# Nanobody design against 2,4-dihydroxyhept-2-ene-1,7-dioic acid aldolase

Target, the aldolase from Alphaproteobacteria: METRLKSSATIPTTEAQRYMVQLCKHFGHKVPATFEGQEGRITFEMGEAAMRASPETLMIISQAADPEGLGRLEQVMASHLKRFAFREPDLAVDWRRGA

Starting nanobody, numbered sequentially along its chain: QVQLVETGGGLVQAGGSLRLSCVASGGTISTYSMGWFRQAPGKERDFVAGISKNGGKTYYQDSVKGRFTISRDNAKNTVYLQMNSLKPEDTAVYYCKATRFFPDDPLKAIIVWGRGTLVTVSS

A model of the two together, with the target as the first chain:
């Protein structure tokens, strides 16, 4: 129904698959969340987060109908990732809007 | 539950101005972020402009920056969209949207849509 705005982050980590699965399982208790192989997806009220895990990176693409909903998704995904990545305290999530 | 009614649509010539109003009832908008969306015939509904609950942040689609201004008056429970320098491609049904996020529940949002108001911009 609505055109989707996108934001992406590529996070360097060797734990990408583990974090992706943790994120999907954590949110999957309350919202639709699936993962298979190196890909995961979580559907929130305000939008959707898609993930791809490689041996060296986790890529997250957040989508929402407006900039504020997109910012909420960015915050939710980054804060939970950082919580799960407690052994990587320097892990940064840098979002790039567009495309 | 908050209910939204848009007014101020109509026919205007290119280069003209219109001011849309979105009046809320059934609750205050003071805890809601507010936005305007538009749907041209045969297209999906697109974000136009948004304003945070405290008015401290505004957002605009690139195509309307500098021409459109969103504002809110919480005392009147109303959100406005001032549309200047209108172009035929601005022709659409314009919808008001209210969104409430919950800091203690990242999964929860309340989303309310208005019924829309038609804006037609003739060449």
């Amino acid at each position: 129904m609505e055109t989707r705005l996108k934001s992406s982050a590529t996070i360097p980590t060797t734990e990408a698959q583990r974090y992706m699965v943790q994120l999907c399982k954590h949110f999957g208790h309350k919202v639709p969340a699936t993962f298979e192989g190196q890909e995961g997806r979580i559907t929130f009220e305000m939008g959707e987060a898609a993930m791809r895990a490689s041996p060296e990176t986790l890529m997250i693409i957040s989508q929402a109908a407006d900039p504020e909903g997109l910012g909420r998704l960015e915050q939710v995904m980054a804060s939970h990732l950082k919580r799960f990545a407690f052994r990587e305290p320097d892990l940064a999530v840098d979002w790039r809007r567009g495309a | 539950q908050v209910q939204l009614v848009e007014t101020g649509g109509g026919l205007v010539q290119a280069g003209g101005s219109l001011r849309l109003s979105c009046v809320a009832s059934g609750g205050t908008i003071s805890t809601y972020s507010m936005g305007w969306f538009r749907q041209a015939p045969g297209k999906e509904r697109d974000f136009v402009a948004g304003i945070s609950k405290n008015g401290g942040k505004t957002y605009y689609q690139d195509s309307v920056k500098g021409r459109f201004t969103i504002s809110r008056d919480n005392a009147k429970n109303t959100v406005y969209l001032q549309m200047n320098s209108l172009k035929p491609e601005d022709t659409a049904v314009y919808y008001c949207k209210a969104t409430r996020f919950f800091p203690d529940d990242p999964l929860k949002a309340i989303i309310v849509w208005g019924r829309g108001t038609l804006v037609t911009v003739s060449s």

All structures and outcomes here are computed predictions, and real binding may differ.

## 1. D104G+P106Y

Honestly, the D104G+P106Y mutant looks like a big step backward in predicted binding. In the parent's CDR3, P106 rests on target V76, while D104 has no steady partner. The mutant has no reliable pose, and either replacement could be responsible.

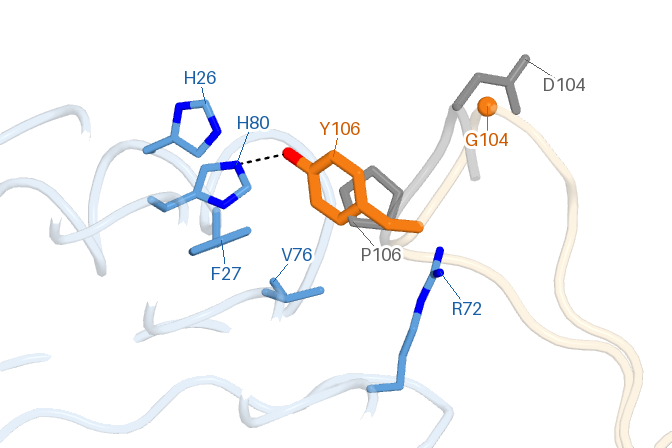
D104G+P106Y near target F27, V76 and H80, with old side chains gray, new ones orange and target residues blue. In every panel, a dashed line is a polar contact in that particular model; the description keeps to bonds found in a majority of the models.

## 2. F101L

Swapping in F101L is predicted to weaken binding greatly. The CDR3 phenylalanine lies against target M46, E68 and R72, and with leucine the model cannot place the binder confidently. A flat ring probably covers these long side chains better than a branched aliphatic group.

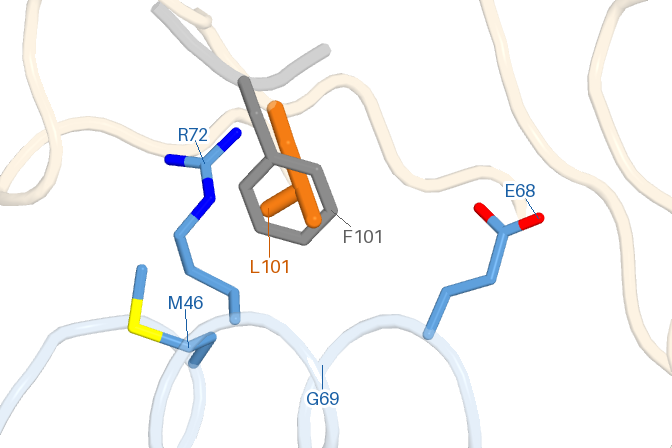
F101L beside target M46, E68 and R72.

## 3. S33G+S52G+K97Y

For the S33G+S52G+K97Y mutant, we'd expect much weaker binding than the parent's. S33 in CDR1 hydrogen-bonds to target E68, S52 in CDR2 grazes it, and K97 in CDR3 forms a salt bridge with target D66. No dependable pose remains, plausibly because these acidic residues lose their partners together.

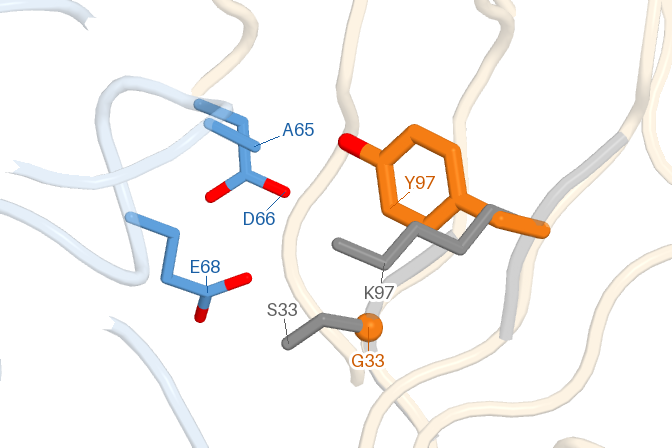
K97Y and S33G laid onto the parent's pose, near target D66 and E68.

## 4. P106Y

Assessed alone, P106Y is predicted to outperform the parent. Proline touches only target V76, whereas tyrosine also reaches target F27 and H80 and hydrogen-bonds to the histidine. That wider coverage likely explains the gain, and points to D104G as the liability in mutant 1. This design becomes the parent.

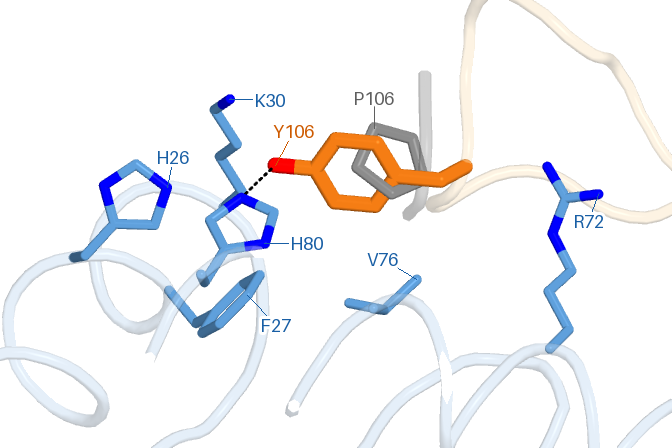
P106Y among target F27, V76 and H80.

## 5. Y59F+F102L+A109Y

Y59F+F102L+A109Y leaves the binder far weaker in the model. CDR3 residue 109, which only brushed target E45, now packs against E45, M46 and G69 and hydrogen-bonds to E45 and D66. F59 in CDR2 still meets target P67, but residue 102 loses its backbone hydrogen bond to target R72, and several framework contacts disappear. Added contacts evidently do not guarantee a better design.

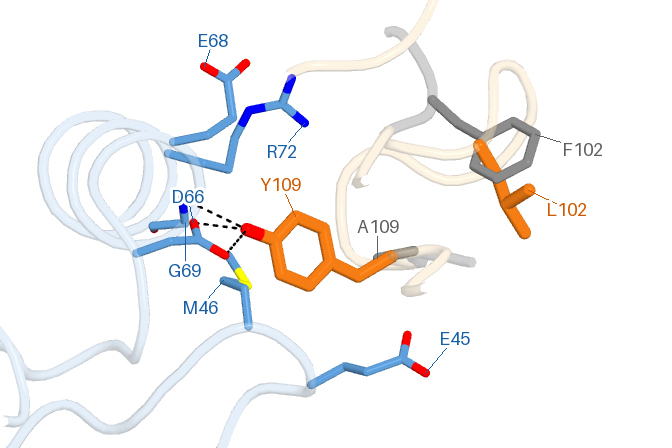
A109Y and F102L with target E45, M46, D66 and R72.

## 6. F101H+F102L

The F101H+F102L mutant looks like a major setback for predicted binding. The parent's adjacent phenylalanines both engage target R72, one by packing and one through its backbone. The mutant finds no convincing pose. Histidine's smaller, more polar ring may be inadequate, though F102L confounds that reading.

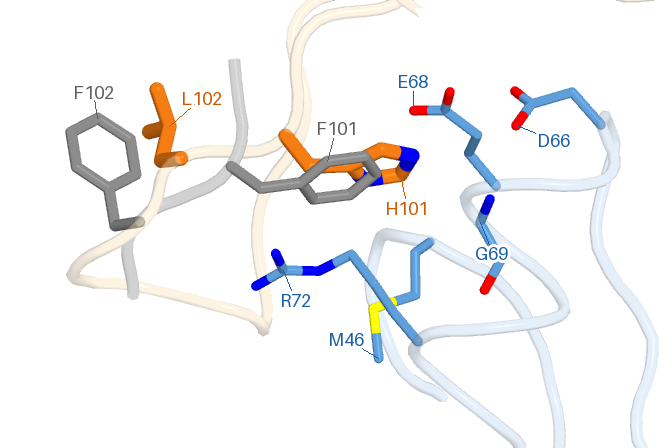
F101H+F102L near target M46, E68 and R72.

## 7. Y59I

Swapping in Y59I should leave a much weaker binder, by the model's estimate. Tyrosine sits against target P67, while isoleucine yields no trustworthy pose. Proline rings often stack on aromatic faces, which isoleucine cannot offer.

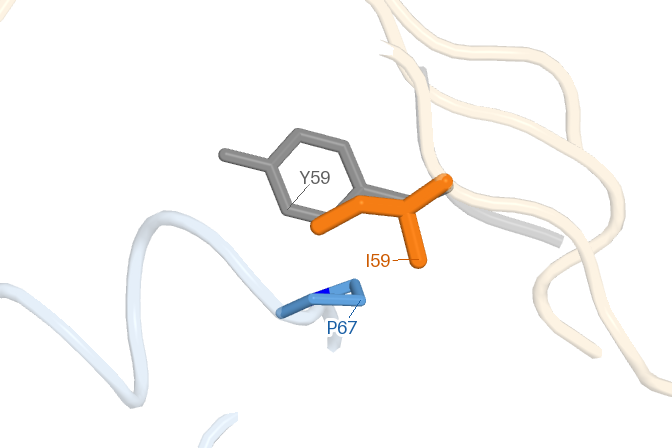
Y59I next to target P67.

## 8. K57S+D104G+A109I

For K57S+D104G+A109I, we'd expect weaker binding than the parent's. Positions 57, in CDR2, and 104 have no stable target contact before or after. I109 packs against target E45 and M46, while binder F101 loses M46. The contacts don't clearly explain the decline, though glycine may loosen CDR3.

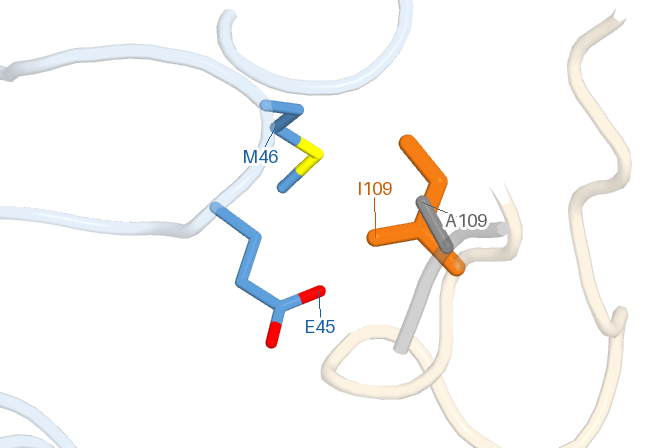
A109I against target E45 and M46.

## 9. Y59P+F101V+L107Y

Assessed together, Y59P+F101V+L107Y fall far short of the parent in predicted binding. Two contacting aromatic rings go, and CDR3's L107, nestled among target F27, K30, V31 and F44, becomes bulkier. With no credible pose, the three effects cannot be separated.

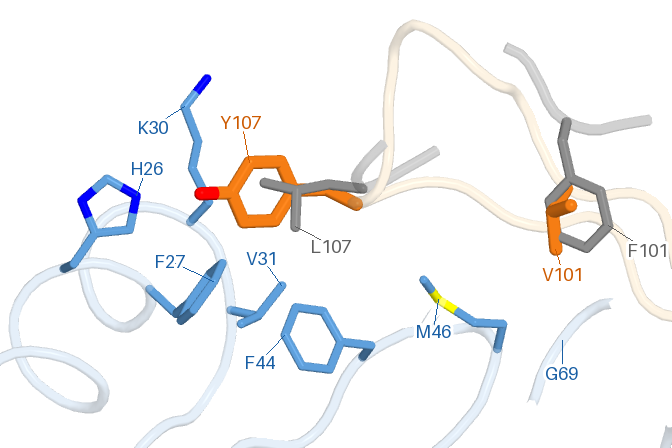
L107Y and F101V near target F27, K30, F44 and M46.

## 10. Y59R

Y59R leaves the binder with much weaker predicted affinity. The ring on target P67 gives way to a flexible, charged chain, and the pose becomes uncertain. Despite the acidic target residues flanking P67, positive charge seems no substitute for that ring.

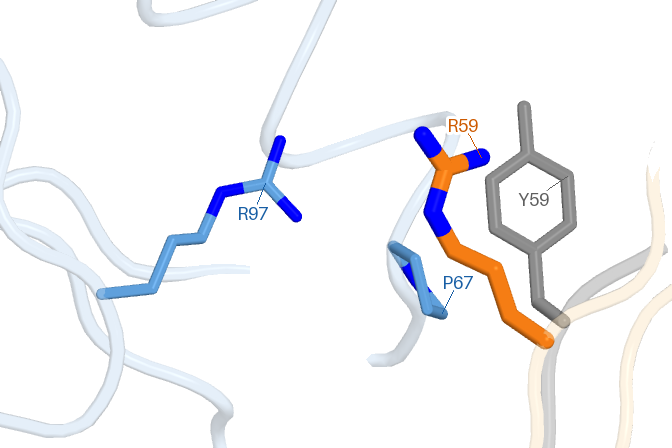
Y59R with target P67 and R97.

## 11. F102L+D104G

Honestly, the F102L+D104G mutant looks far worse in the prediction. F102's hydrogen bond to target R72 uses its backbone, and D104 makes no lasting contact, yet the mutant cannot be placed reliably. These side chains may help maintain the shape of CDR3.

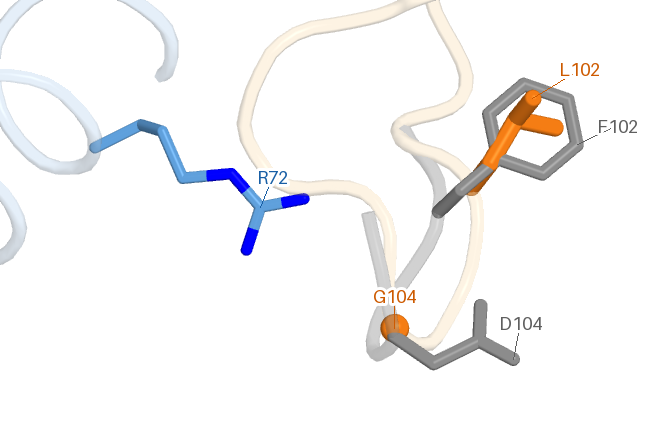
F102L+D104G near target R72.

## 12. Y59F

Swapping in Y59F alone gives a much weaker predicted binder. Phenylalanine packs on target P67 just as tyrosine does, so the contacts don't explain the loss. An aromatic ring is apparently not sufficient here, and this replacement may also account for much of mutant 5's decline.

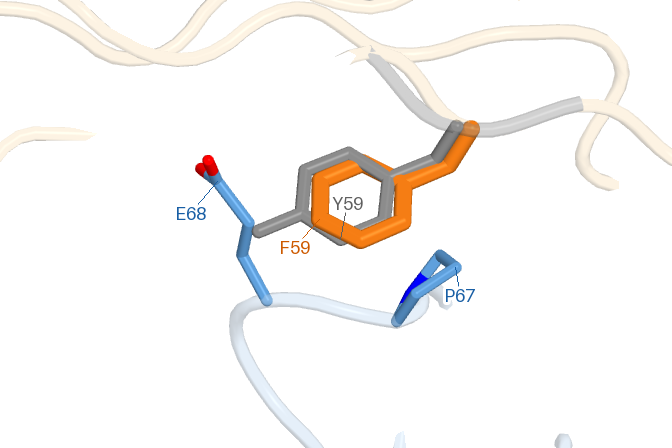
Y59F beside target P67 and E68.

## 13. F101D+Y106N

For the F101D+Y106N mutant, we'd expect binding far below the parent's. Small polar groups replace the rings covering target M46, E68 and R72 on one side and F27, V76 and H80 on the other. No secure pose emerges. Lost packing is a likely cause, and aspartate may also repel target E68.

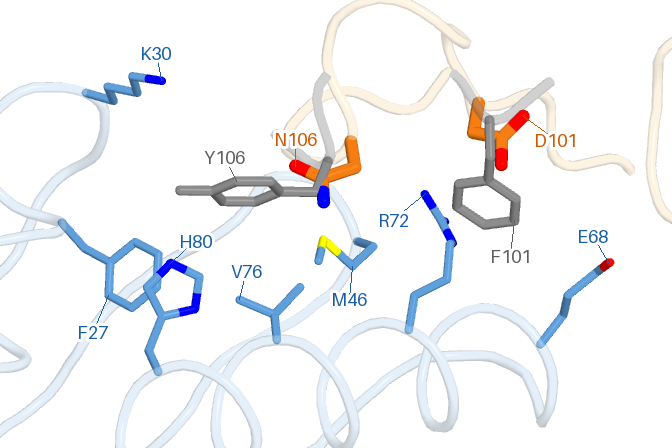
F101D+Y106N with target F27, E68, R72, V76 and H80.

## 14. S33E+D105W

Assessed as a pair, S33E+D105W are predicted to underperform the parent. CDR3 residue 105 goes from skimming target R72 to packing on R72 and V76, but binder Y106 loses target H80. E33 trades serine's hydrogen bond for a like charge close to target E68. Either cost could outweigh the new packing and a new hydrogen bond from binder Y59 to E68.

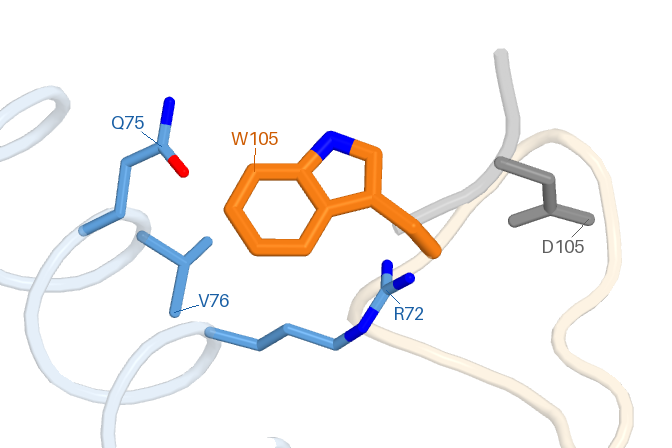
D105W near target R72, Q75 and V76.

## 15. Y59W+A109L

Y59W+A109L leaves the binder far stronger in the model. Tryptophan keeps the contact with target P67 and extends onto E68. Leucine packs against target E45 and M46, where alanine hardly reaches, although binder F101 gives up M46. Both replacements plausibly fill spare room, but neither is tested alone. Both carry forward in the new parent.

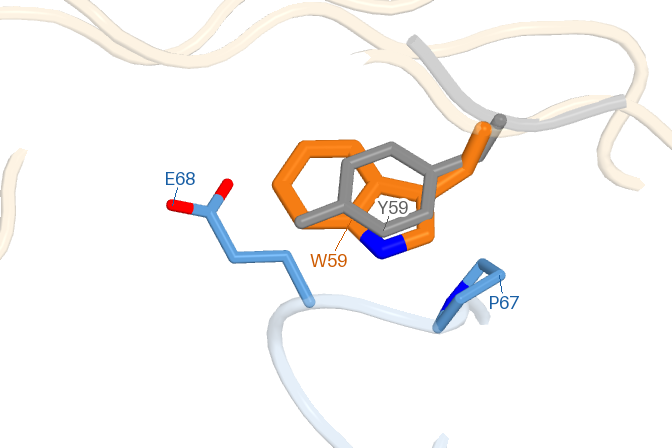
Y59W against target P67 and E68.

## 16. Y106N

The Y106N mutant looks like a large step backward in predicted binding. Tyrosine spans target F27, V76 and H80, and asparagine leaves no well-defined pose. Asparagine can hydrogen-bond too, so the missing ingredient is probably reach and nonpolar surface.

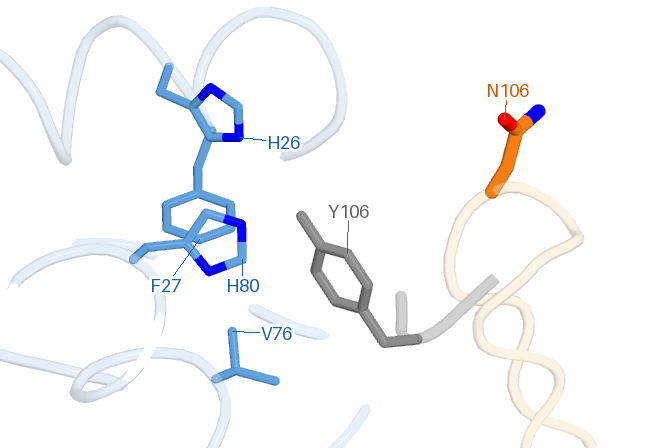
Y106N laid onto the parent's pose, near target F27, V76 and H80.

## 17. K57N+F101Y+P103H

Swapping in K57N+F101Y+P103H is predicted to strengthen binding. Y101 keeps phenylalanine's packing on target E68 and R72, while positions 57 and 103 still make no steady contact. CDR3's contacts shift: D105 now packs against and hydrogen-bonds to target H80, and Y106 leaves target V76 and H80 for K30, retaining F27. No single replacement can be credited, and all three pass to the new parent.

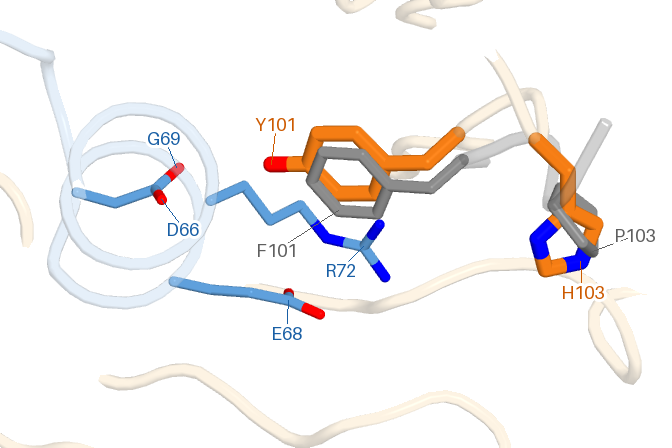
F101Y and P103H near target D66, E68 and R72.

## 18. Y101N+Y106F

For the Y101N+Y106F mutant, we'd expect much weaker binding than the parent's. Residue 101 loses the ring lying on target E68 and R72, and residue 106, against target F27 and K30, loses its hydroxyl. The model settles on no clear pose. Earlier results at 101 make Y101N the likelier cause, though it is not isolated.

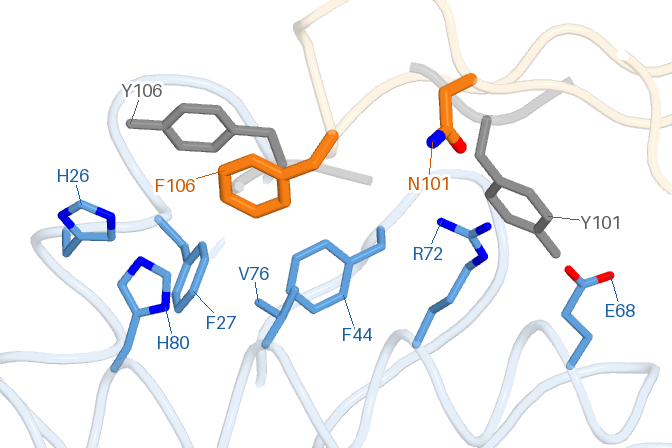
Y101N+Y106F laid onto the parent's pose, near target F27, E68 and R72.

## What the predictions favor

The best design is mutant 17, carrying K57N+Y59W+F101Y+P103H+P106Y+A109L. It has a confidently modelled interface and far better predicted binding than the starting nanobody.

Final sequence: QVQLVETGGGLVQAGGSLRLSCVASGGTISTYSMGWFRQAPGKERDFVAGISKNGGNTWYQDSVKGRFTISRDNAKNTVYLQMNSLKPEDTAVYYCKATRYFHDDYLKLIIVWGRGTLVTVSS

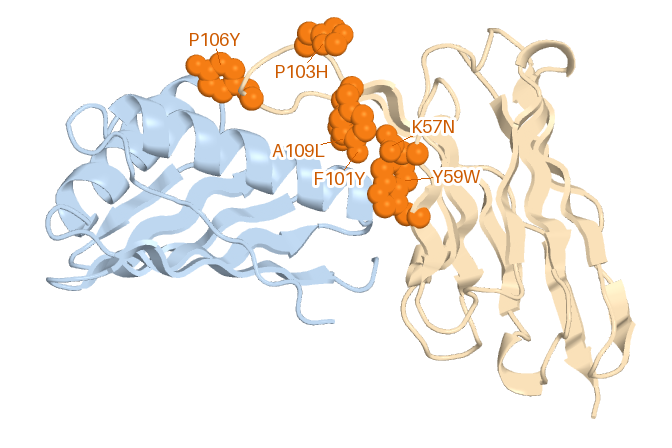
The final complex, with the target pale blue, the binder pale orange and side chains that differ from the start as orange spheres.

The predictions favor large aromatics at three binder positions: tryptophan or tyrosine at 59 on target P67, phenylalanine or tyrosine at 101 across target E68 and R72, and tyrosine at 106 against target F27. Leucines supply further packing, with L109 on target E45 and M46 and L107 among target F44, M46, R72, L73 and V76.

The favored designs also keep polar partners: S33 for target E68, K97 for target D66 and, in the final pose, D105 for target H80. Framework R45 pairs its backbone with target M1 and T3, supported by binder F37, E44, D46, F47 and W113, none of which is varied here.

The clearest things to avoid are phenylalanine, isoleucine or arginine at 59, leucine at 101 and asparagine at 106. Other small side chains at 101, an acid at 33, F102L and D104G also look unfavorable, although they appear only in combinations.